# A nanobody interface on an HPt domain-containing protein

A surface that mixes hydrocarbon with charge makes two demands on a binder: it must cover the nonpolar groups, and it must leave the charged ones either hydrated or paired. The site considered here, on an HPt domain-containing protein from Pirellulaceae, poses this problem, with leucine, isoleucine and methionine side chains lying close to acidic residues on its helices.

The target has the sequence: MIKSKQLIPRFAEAISRLGGDEGLLREMAAITSADLPEVINETDQALCAGKSDQAASGLHKLKGMLSTFETGGATIEIEEMLSFARHREVAKAKTKFDHHRSEIDELVAEIALIATESFCGSGFQPALPIRFRKP

The starting binder is a nanobody of 118 residues: QVQLVQSGGGLVQAGGSLRLSCAASVRISRIFLMGWYRQAPGKQRELVADIILSRIPNYADSGKGRFTISRDNAKNTVYLQMNRLKPEDTAVYYCHARRNPWTSEEAWGQGTQVTVSS

The predicted pose of the binder on its target:
Amino acid sequence: MIKSKQLIPRFAEAISRLGGDEGLLREMAAITSADLPEVINETDQALCAGKSDQAASGLHKLKGMLSTFETGGATIEIEEMLSFARHREVAKAKTKFDHHRSEIDELVAEIALIATESFCGSGFQPALPIRFRKP
Amino acid sequence: QVQLVQSGGGLVQAGGSLRLSCAASVRISRIFLMGWYRQAPGKQRELVADIILSRIPNYADSGKGRFTISRDNAKNTVYLQMNRLKPEDTAVYYCHARRNPWTSEEAWGQGTQVTVSS
Repeated sequence: MIKSKQLIPRFAEAISRLGGDEGLLREMAAITSADLPEVINETDQALCAGKSDQAASGLHKLKGMLSTFETGGATIEIEEMLSFARHREVAKAKTKFDHHRSEIDELVAEIALIATESFCGSGFQPALPIRFRKP
Repeated sequence: QVQLVQSGGGLVQAGGSLRLSCAASVRISRIFLMGWYRQAPGKQRELVADIILSRIPNYADSGKGRFTISRDNAKNTVYLQMNRLKPEDTAVYYCHARRNPWTSEEAWGQGTQVTVSS
């Protein structure tokens, strides 16, 4: 089993985007990991049912949640899935979702691993986008 | 779903200090954003301060340098320390929480009157 300290190099770019605050990343991982299984399940159900609007909503949420941790790889593929769902090509979105499902699940598991360790210390205060605070 | 219960507040002379407290019904380590708004009579509710998780405070100009927001995860409570209070700080103060950045779910406390006399 991979320990969370072995995952820090994988998320180095995410940590850099958060101003170098590894503790902030782990706190984000805790709240994100709590919700990811439900978002994935609801997205998969909407894709299976051919519900374009619900699938697009779920894929958009999933992309946002995962992009905190990684902006390449699976998140690029989710953007294409979202495009398909928005153009009512849900079957294509479903096919692509299934094709990348193991990659998504692996990232979700690694996010959950970094969420399980507590940190000690104050972080550097990063310049986060205002959209995280209020719409 | 999230319930917020406020305490603190009251009457204080200008130049004085107060600390507002807000306890949550769920673990605050699982709440993305917590903060404080205030509303004076005849005015719109306005942000005073908020904090993302335990790490990133943000302050409105009106209280910057005088007010400090913090979280105490062990006591499951967020605090607003207000120093050098002015009559202009008189308002009803509301605790606010946004559980996740990916939903619109919000919670509000019941409100606490703060009155600063000259």

Residues are numbered sequentially along each chain, without an antibody numbering scheme. Every structure and binding effect described here is computed rather than measured.

In the starting model, the binder's Phe32 in CDR1 and Leu53 in CDR2 lie against target Met28 and Ile31, while its Arg55 forms salt bridges with target Asp21 and Glu27. From CDR3, Trp102 contacts target Ile31, Thr32, Asp35, Lys61 and Met65, and both it and binder Asn100 hydrogen-bond to that aspartate.

## CDR2 and CDR3 around target Ile31

Swap in N100T, in CDR3, and the nanobody ends up a stronger binder in the prediction. Asn100 hydrogen-bonds to target Asp35, whereas threonine only grazes it. Elsewhere, binder Ile52 gains contact with target Leu128, and binder Arg55 fits less closely against target Asp21. These contacts do not readily explain the gain, although a β-branched residue may help shape the loop. The change is carried forward.

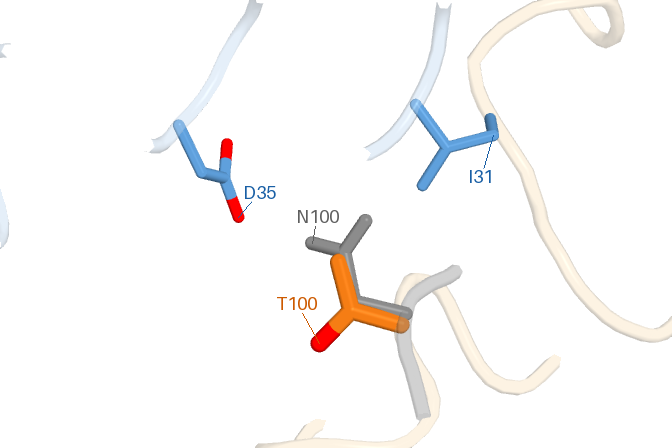
N100T is shown beside target Ile31 and Asp35, with the old side chain in gray, the new one in orange and target residues in blue. In every panel, a dashed line is a polar contact in that particular model; the description keeps to bonds found in a majority of the models.

Within CDR2, the L53F change increases the binder's predicted affinity. Phenylalanine keeps leucine's contacts with target Glu27, Met28 and Ile31 and also reaches Leu24, so the larger ring probably covers this mostly nonpolar patch better. The pose shifts, restoring the fit of binder Arg55 against target Asp21 but giving up contacts with target Leu128, Phe132 and Arg133. Phe53 joins Thr100 in the best design so far.

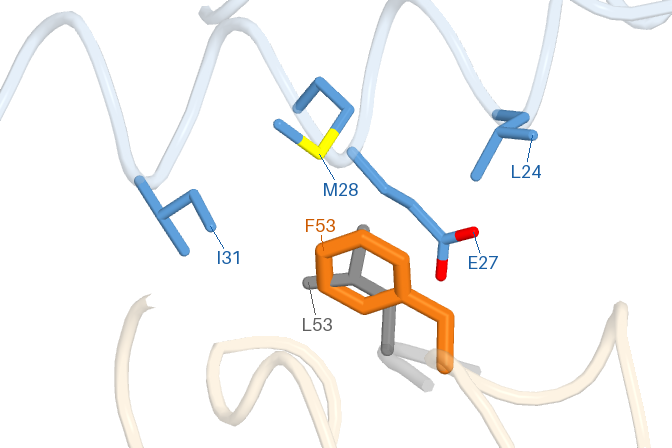
L53F is shown with target Leu24, Glu27, Met28 and Ile31.

In models of the complex, the CDR3 variant P101F binds far less favorably than the best design so far. Proline has only marginal contact with target Ile31, and in the shifted pose phenylalanine merely brushes target Met65. Binder Trp102 loses its hydrogen bond to target Asp35, and binder Arg55 loosens against target Asp21. In this setting the ring seems to disturb the interface without finding a seat, and the variant is set aside.

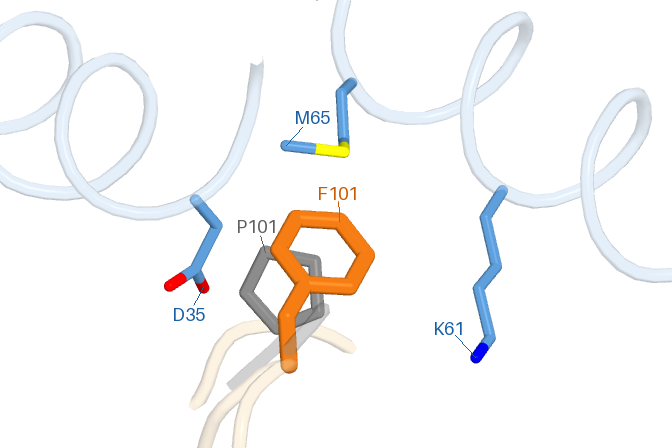
P101F is shown with target Asp35, Lys61 and Met65, the old binder laid onto the new pose.

Swap in T100K and the nanobody is predicted to be a far weaker binder. Thr100 sits at the edge of target Ile31 and Asp35, so a lysine might be expected to pair with the acid. The variant cannot be placed reliably on the target, however, which leaves no contacts to explain the loss. Threonine stays.

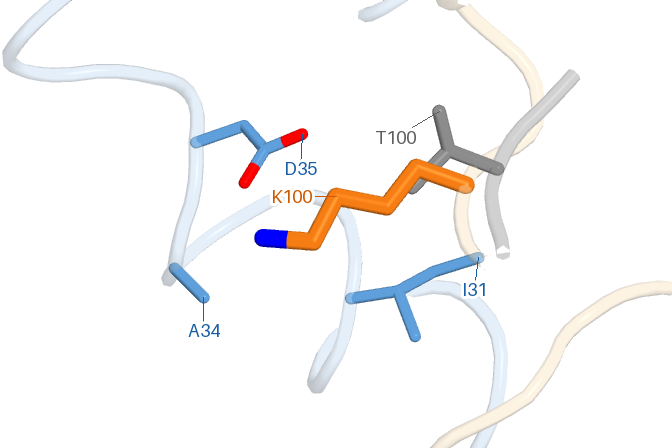
The T100K variant is laid onto the earlier design's pose, beside target Ile31, Ala34 and Asp35.

## Binder Trp102 and Arg55

Within CDR3, the W102Y change sharply decreases predicted affinity. Tryptophan spans two helical stretches of the target, with Ile31, Thr32 and Asp35 on one side and Lys61 and Met65 on the other, and it hydrogen-bonds to Asp35. The tyrosine variant yields no dependable arrangement of the complex. Its smaller ring may be unable to bridge the same surface, and tryptophan is retained.

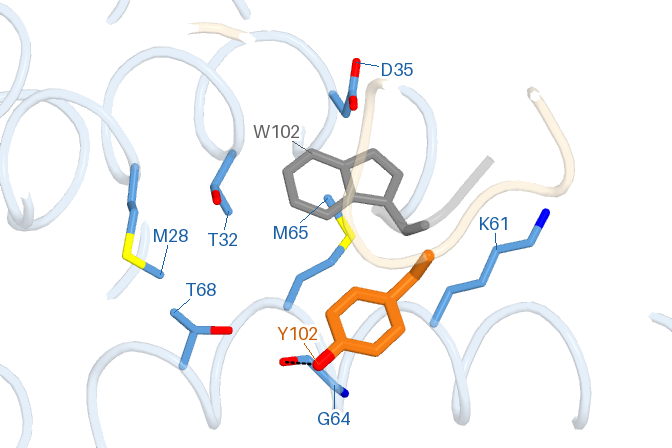
W102Y is shown with target Met28, Thr32, Asp35, Lys61, Gly64, Met65 and Thr68.

In the modelled complex, the W102L variant binds far less favorably than the best design so far. The nanobody adopts a different pose, in which Leu102 lies against target Asp35, Glu38 and Val39 and makes a backbone hydrogen bond with Asp35. The bridge to target Lys61 and Met65 is gone. Taken together, the two substitutions suggest that this site needs the breadth of an indole, and Trp102 remains.

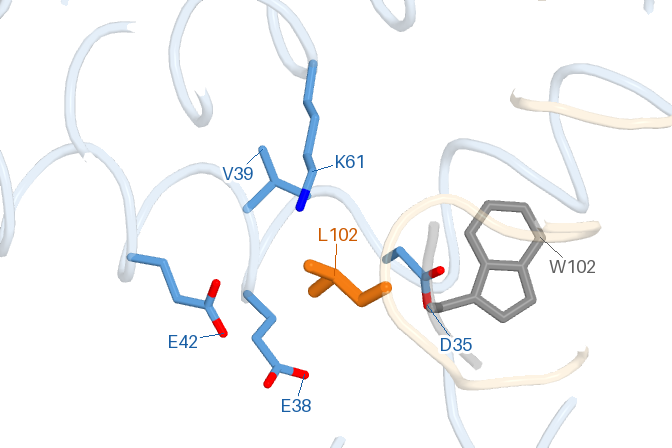
W102L is shown with target Asp35, Glu38, Val39, Glu42 and Lys61, the old binder laid onto the new pose.

Swap in R55H, in CDR2, and the computed result is a far weaker binder. Arginine runs along target Gly23 and Leu24 and pairs with both Asp21 and Glu27. Histidine is shorter and mostly uncharged at neutral pH, so it probably cannot replace these salt bridges, though its model is too uncertain to show this. The change is discarded.

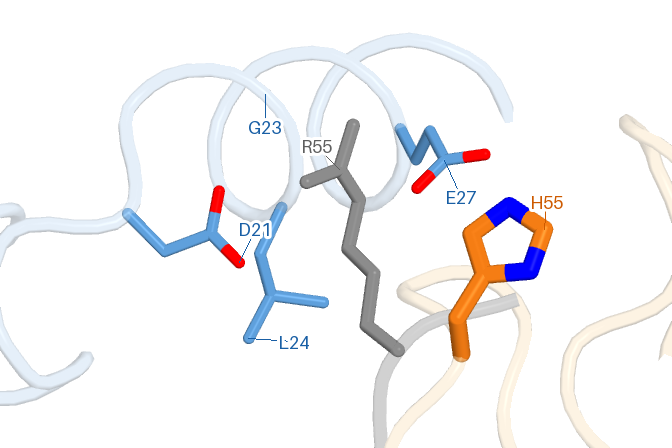
The R55H variant is laid onto the earlier design's pose, beside target Asp21, Gly23, Leu24 and Glu27.

## From the helices to the target's C-terminal loop

Made together, the I56A change in CDR2 and the P101F change in CDR3 increase predicted affinity. Beforehand, binder Ile56 and Pro101 only skim target Leu24 and Ile31, respectively. The pose now shifts, so that Ala56 makes a backbone hydrogen bond with target Arg133 and Phe101 settles among target Met28, Ile31, Thr68 and Phe132. Binder Asp50 and Ile52 also engage Arg133, the former through a salt bridge, and binder Phe32 meets Phe132. In exchange, binder Trp102 loses its hydrogen bond to target Asp35, and binder Arg55 sits less snugly against target Glu27 while keeping the salt bridge.

Since P101F alone is strongly unfavorable, its effect evidently depends on position 56. The smaller alanine may permit a pose in which the ring can be buried, but I56A is not tested alone. Both changes are carried forward.

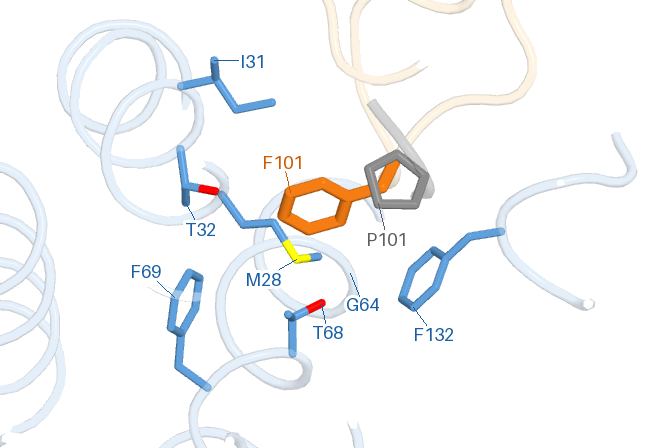
P101F is shown with target Met28, Ile31, Thr32, Gly64, Thr68, Phe69 and Phe132, the old binder laid onto the new pose.

Modelled with the target, the F101M variant binds far less favorably than the best design so far. Methionine still reaches target Met28 and Phe132 but not Ile31 or Thr68, and binder Arg98 loses its hydrogen bond to the backbone of Phe132. Binder Trp102 regains its bond to target Asp35, which does not compensate. A flexible chain apparently fills this space less well than a flat ring, so Phe101 stays.

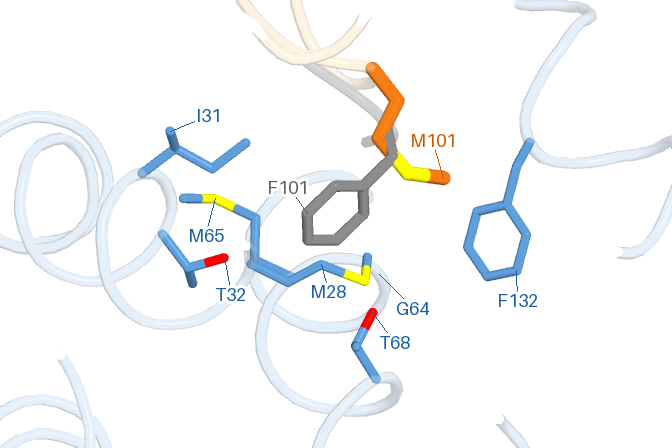
F101M is shown with target Met28, Ile31, Thr32, Gly64, Met65, Thr68 and Phe132.

Swap in R55H on this newer background and the nanobody again ends up a far weaker binder in the prediction. Arginine still pairs with target Asp21 and Glu27, whereas the histidine variant finds no convincing placement. The repetition suggests that the added loop contacts cannot substitute for this charge pairing, and Arg55 is kept.

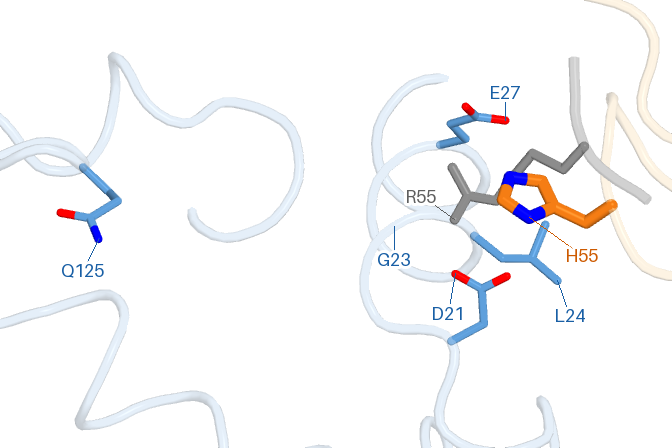
R55H is shown with target Asp21, Gly23, Leu24, Glu27 and Gln125.

## Target Arg133 and the rest of the binding face

Within the binder, L33E in CDR1 combined with the reversion F53L in CDR2 decreases predicted affinity. Leu33 rests against target Arg133, but glutamate forms no salt bridge there and only grazes target Phe132. Leu53 gives up target Leu24, and binder Ile52 and Ala56 lose their hold on Arg133, although binder Ser54 gains hydrogen bonds to target Glu27. Either change could be responsible, and neither is kept.

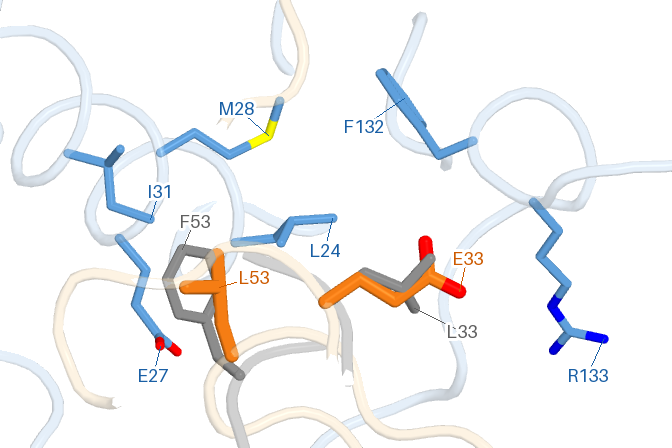
F53L and L33E are shown with target Leu24, Glu27, Met28, Ile31, Phe132 and Arg133.

In the computed complex, the CDR2 variant N58H binds about as favorably as the best design so far. Histidine lies against target Arg133 just as asparagine does, which suggests some tolerance here. A new salt bridge between binder Glu106 and target Lys134 brings no evident advantage, and Asn58 remains.

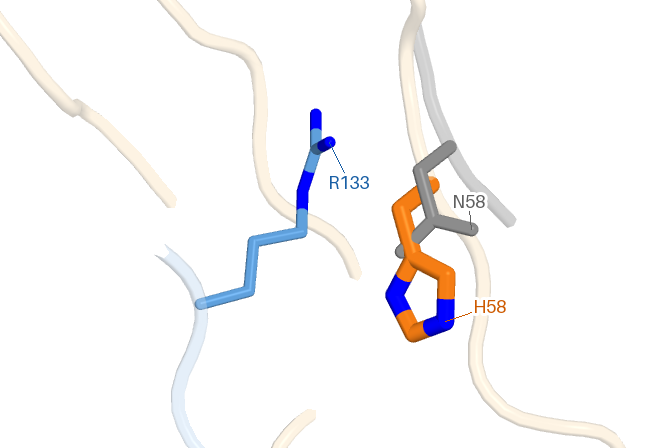
N58H is shown beside target Arg133.

Swap in F32Y and L33Y, both in CDR1, and the nanobody is predicted to be a weaker binder. Tyr32 keeps phenylalanine's contact with target Phe132 but loses Met28, while Tyr33 trades target Arg133 for a glancing contact with Phe132. Binder Ile52, Ala56 and Asn58 also lose contacts with Arg133. The added bulk may unsettle that cluster, but this step cannot separate the two changes, and both are dropped.

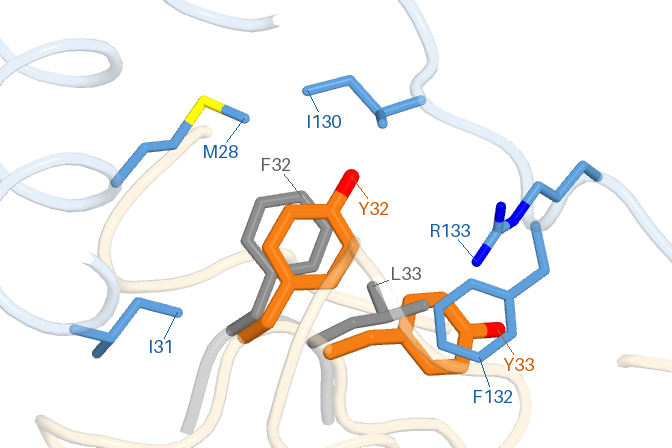
F32Y and L33Y are shown with target Met28, Ile31, Ile130, Phe132 and Arg133.

Within CDR3, the R99L change decreases modelled affinity. Arg99 forms a salt bridge with target Asp35, whereas leucine makes no persistent contact with the target. The loss probably reflects an acid deprived of its charged partner, and arginine is retained.

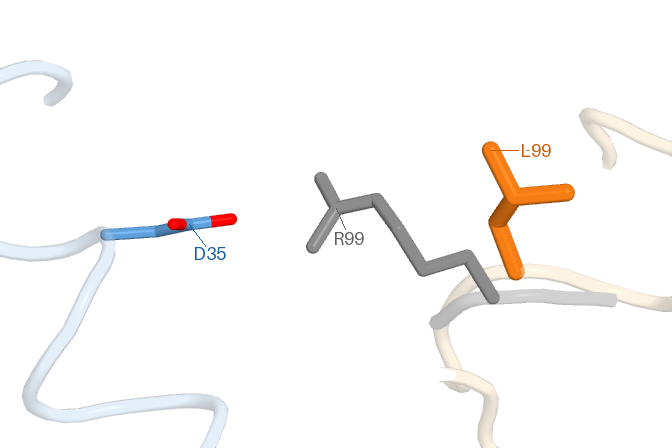
R99L is shown beside target Asp35.

In models of the complex, the variant carrying L33Y alone binds less favorably than the best design so far. Leucine's close fit against target Arg133 gives way to light contacts with Phe132, Arg133 and Lys134. Binder Tyr37 and His96 pick up Lys134, but binder Ile52 and Ala56 release Arg133, and binder Arg98 loses its bond to the Phe132 backbone. Tyrosine at position 33 is thus unfavorable even without F32Y, perhaps because it displaces the target loop. Leu33 stays.

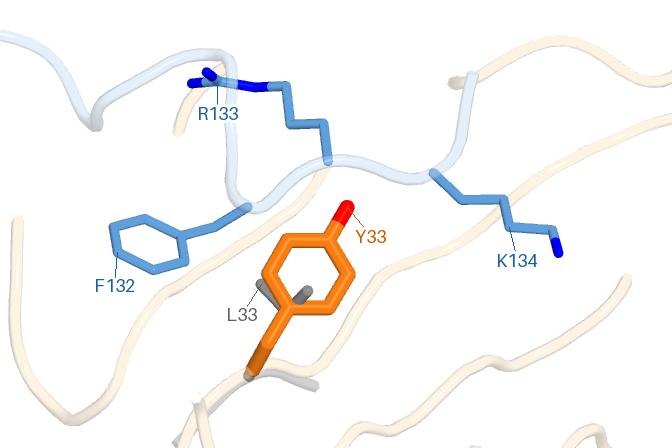
L33Y is shown with target Phe132, Arg133 and Lys134.

Swap in F53Y, in CDR2, and the prediction is a far weaker binder. The ring keeps target Glu27 and Ile31 but loses Leu24 and Met28, plausibly because its hydroxyl is costly to bury against nonpolar side chains. Binder Ser54 gains a hydrogen bond to Glu27, yet binder Ile52 and Ala56 lose target Arg133, and binder Trp102 loses target Lys61. Phenylalanine is kept.

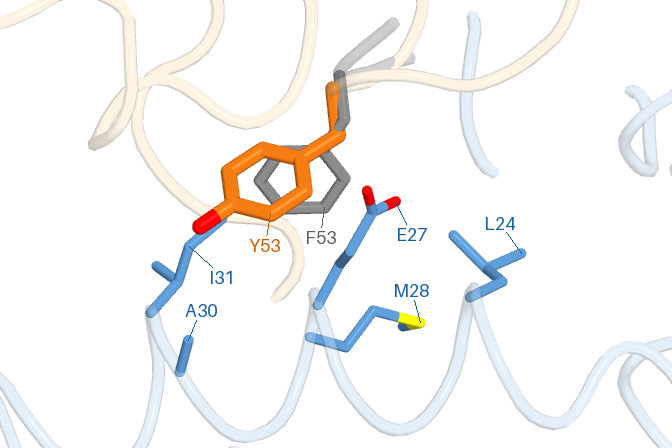
F53Y is shown with target Leu24, Glu27, Met28, Ala30 and Ile31.

## The interface as a whole

The best design overall carries N100T, L53F, I56A and P101F. It is predicted to bind far more favorably than the starting nanobody, through an interface that is modelled with confidence.

Its sequence is: QVQLVQSGGGLVQAGGSLRLSCAASVRISRIFLMGWYRQAPGKQRELVADIIFSRAPNYADSGKGRFTISRDNAKNTVYLQMNRLKPEDTAVYYCHARRTFWTSEEAWGQGTQVTVSS

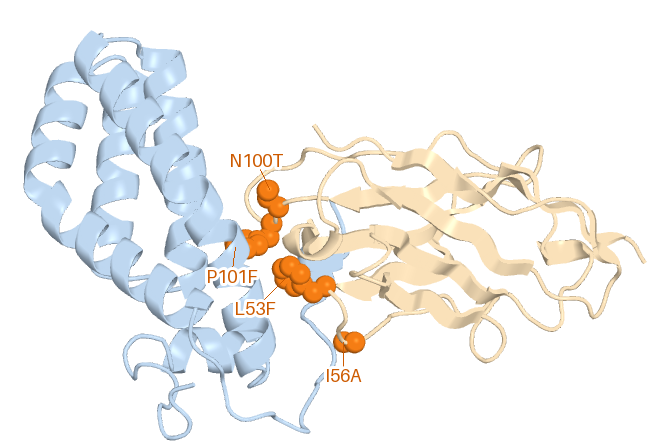
The whole final complex is shown with the target in pale blue, the binder in pale orange and the side chains that differ from the start as orange spheres.

The predictions favor an aromatic core over the target's helices. On the binder, this means Phe53 against target Leu24, Met28 and Ile31, Trp102 reaching from target Ile31 to Met65, and Phe101 between the helices and target Phe132, provided that a small Ala56 accompanies it. Around this core they favor complementary charges, with binder Arg55 at target Asp21 and Glu27 and binder Arg99 at target Asp35. Target Arg133 is held by binder Asp50 and its neighbors, among which Leu33 is preferred to tyrosine and position 58 accepts asparagine or histidine. At binder position 100, compact threonine fares best of the residues tried.

The changes to avoid in the binder are those that shrink the core aromatics, add a hydroxyl at position 53, replace either of those arginines, or put lysine at position 100. In these models, a hydrogen bond gained elsewhere does not make up for poorer coverage of the target's nonpolar surface.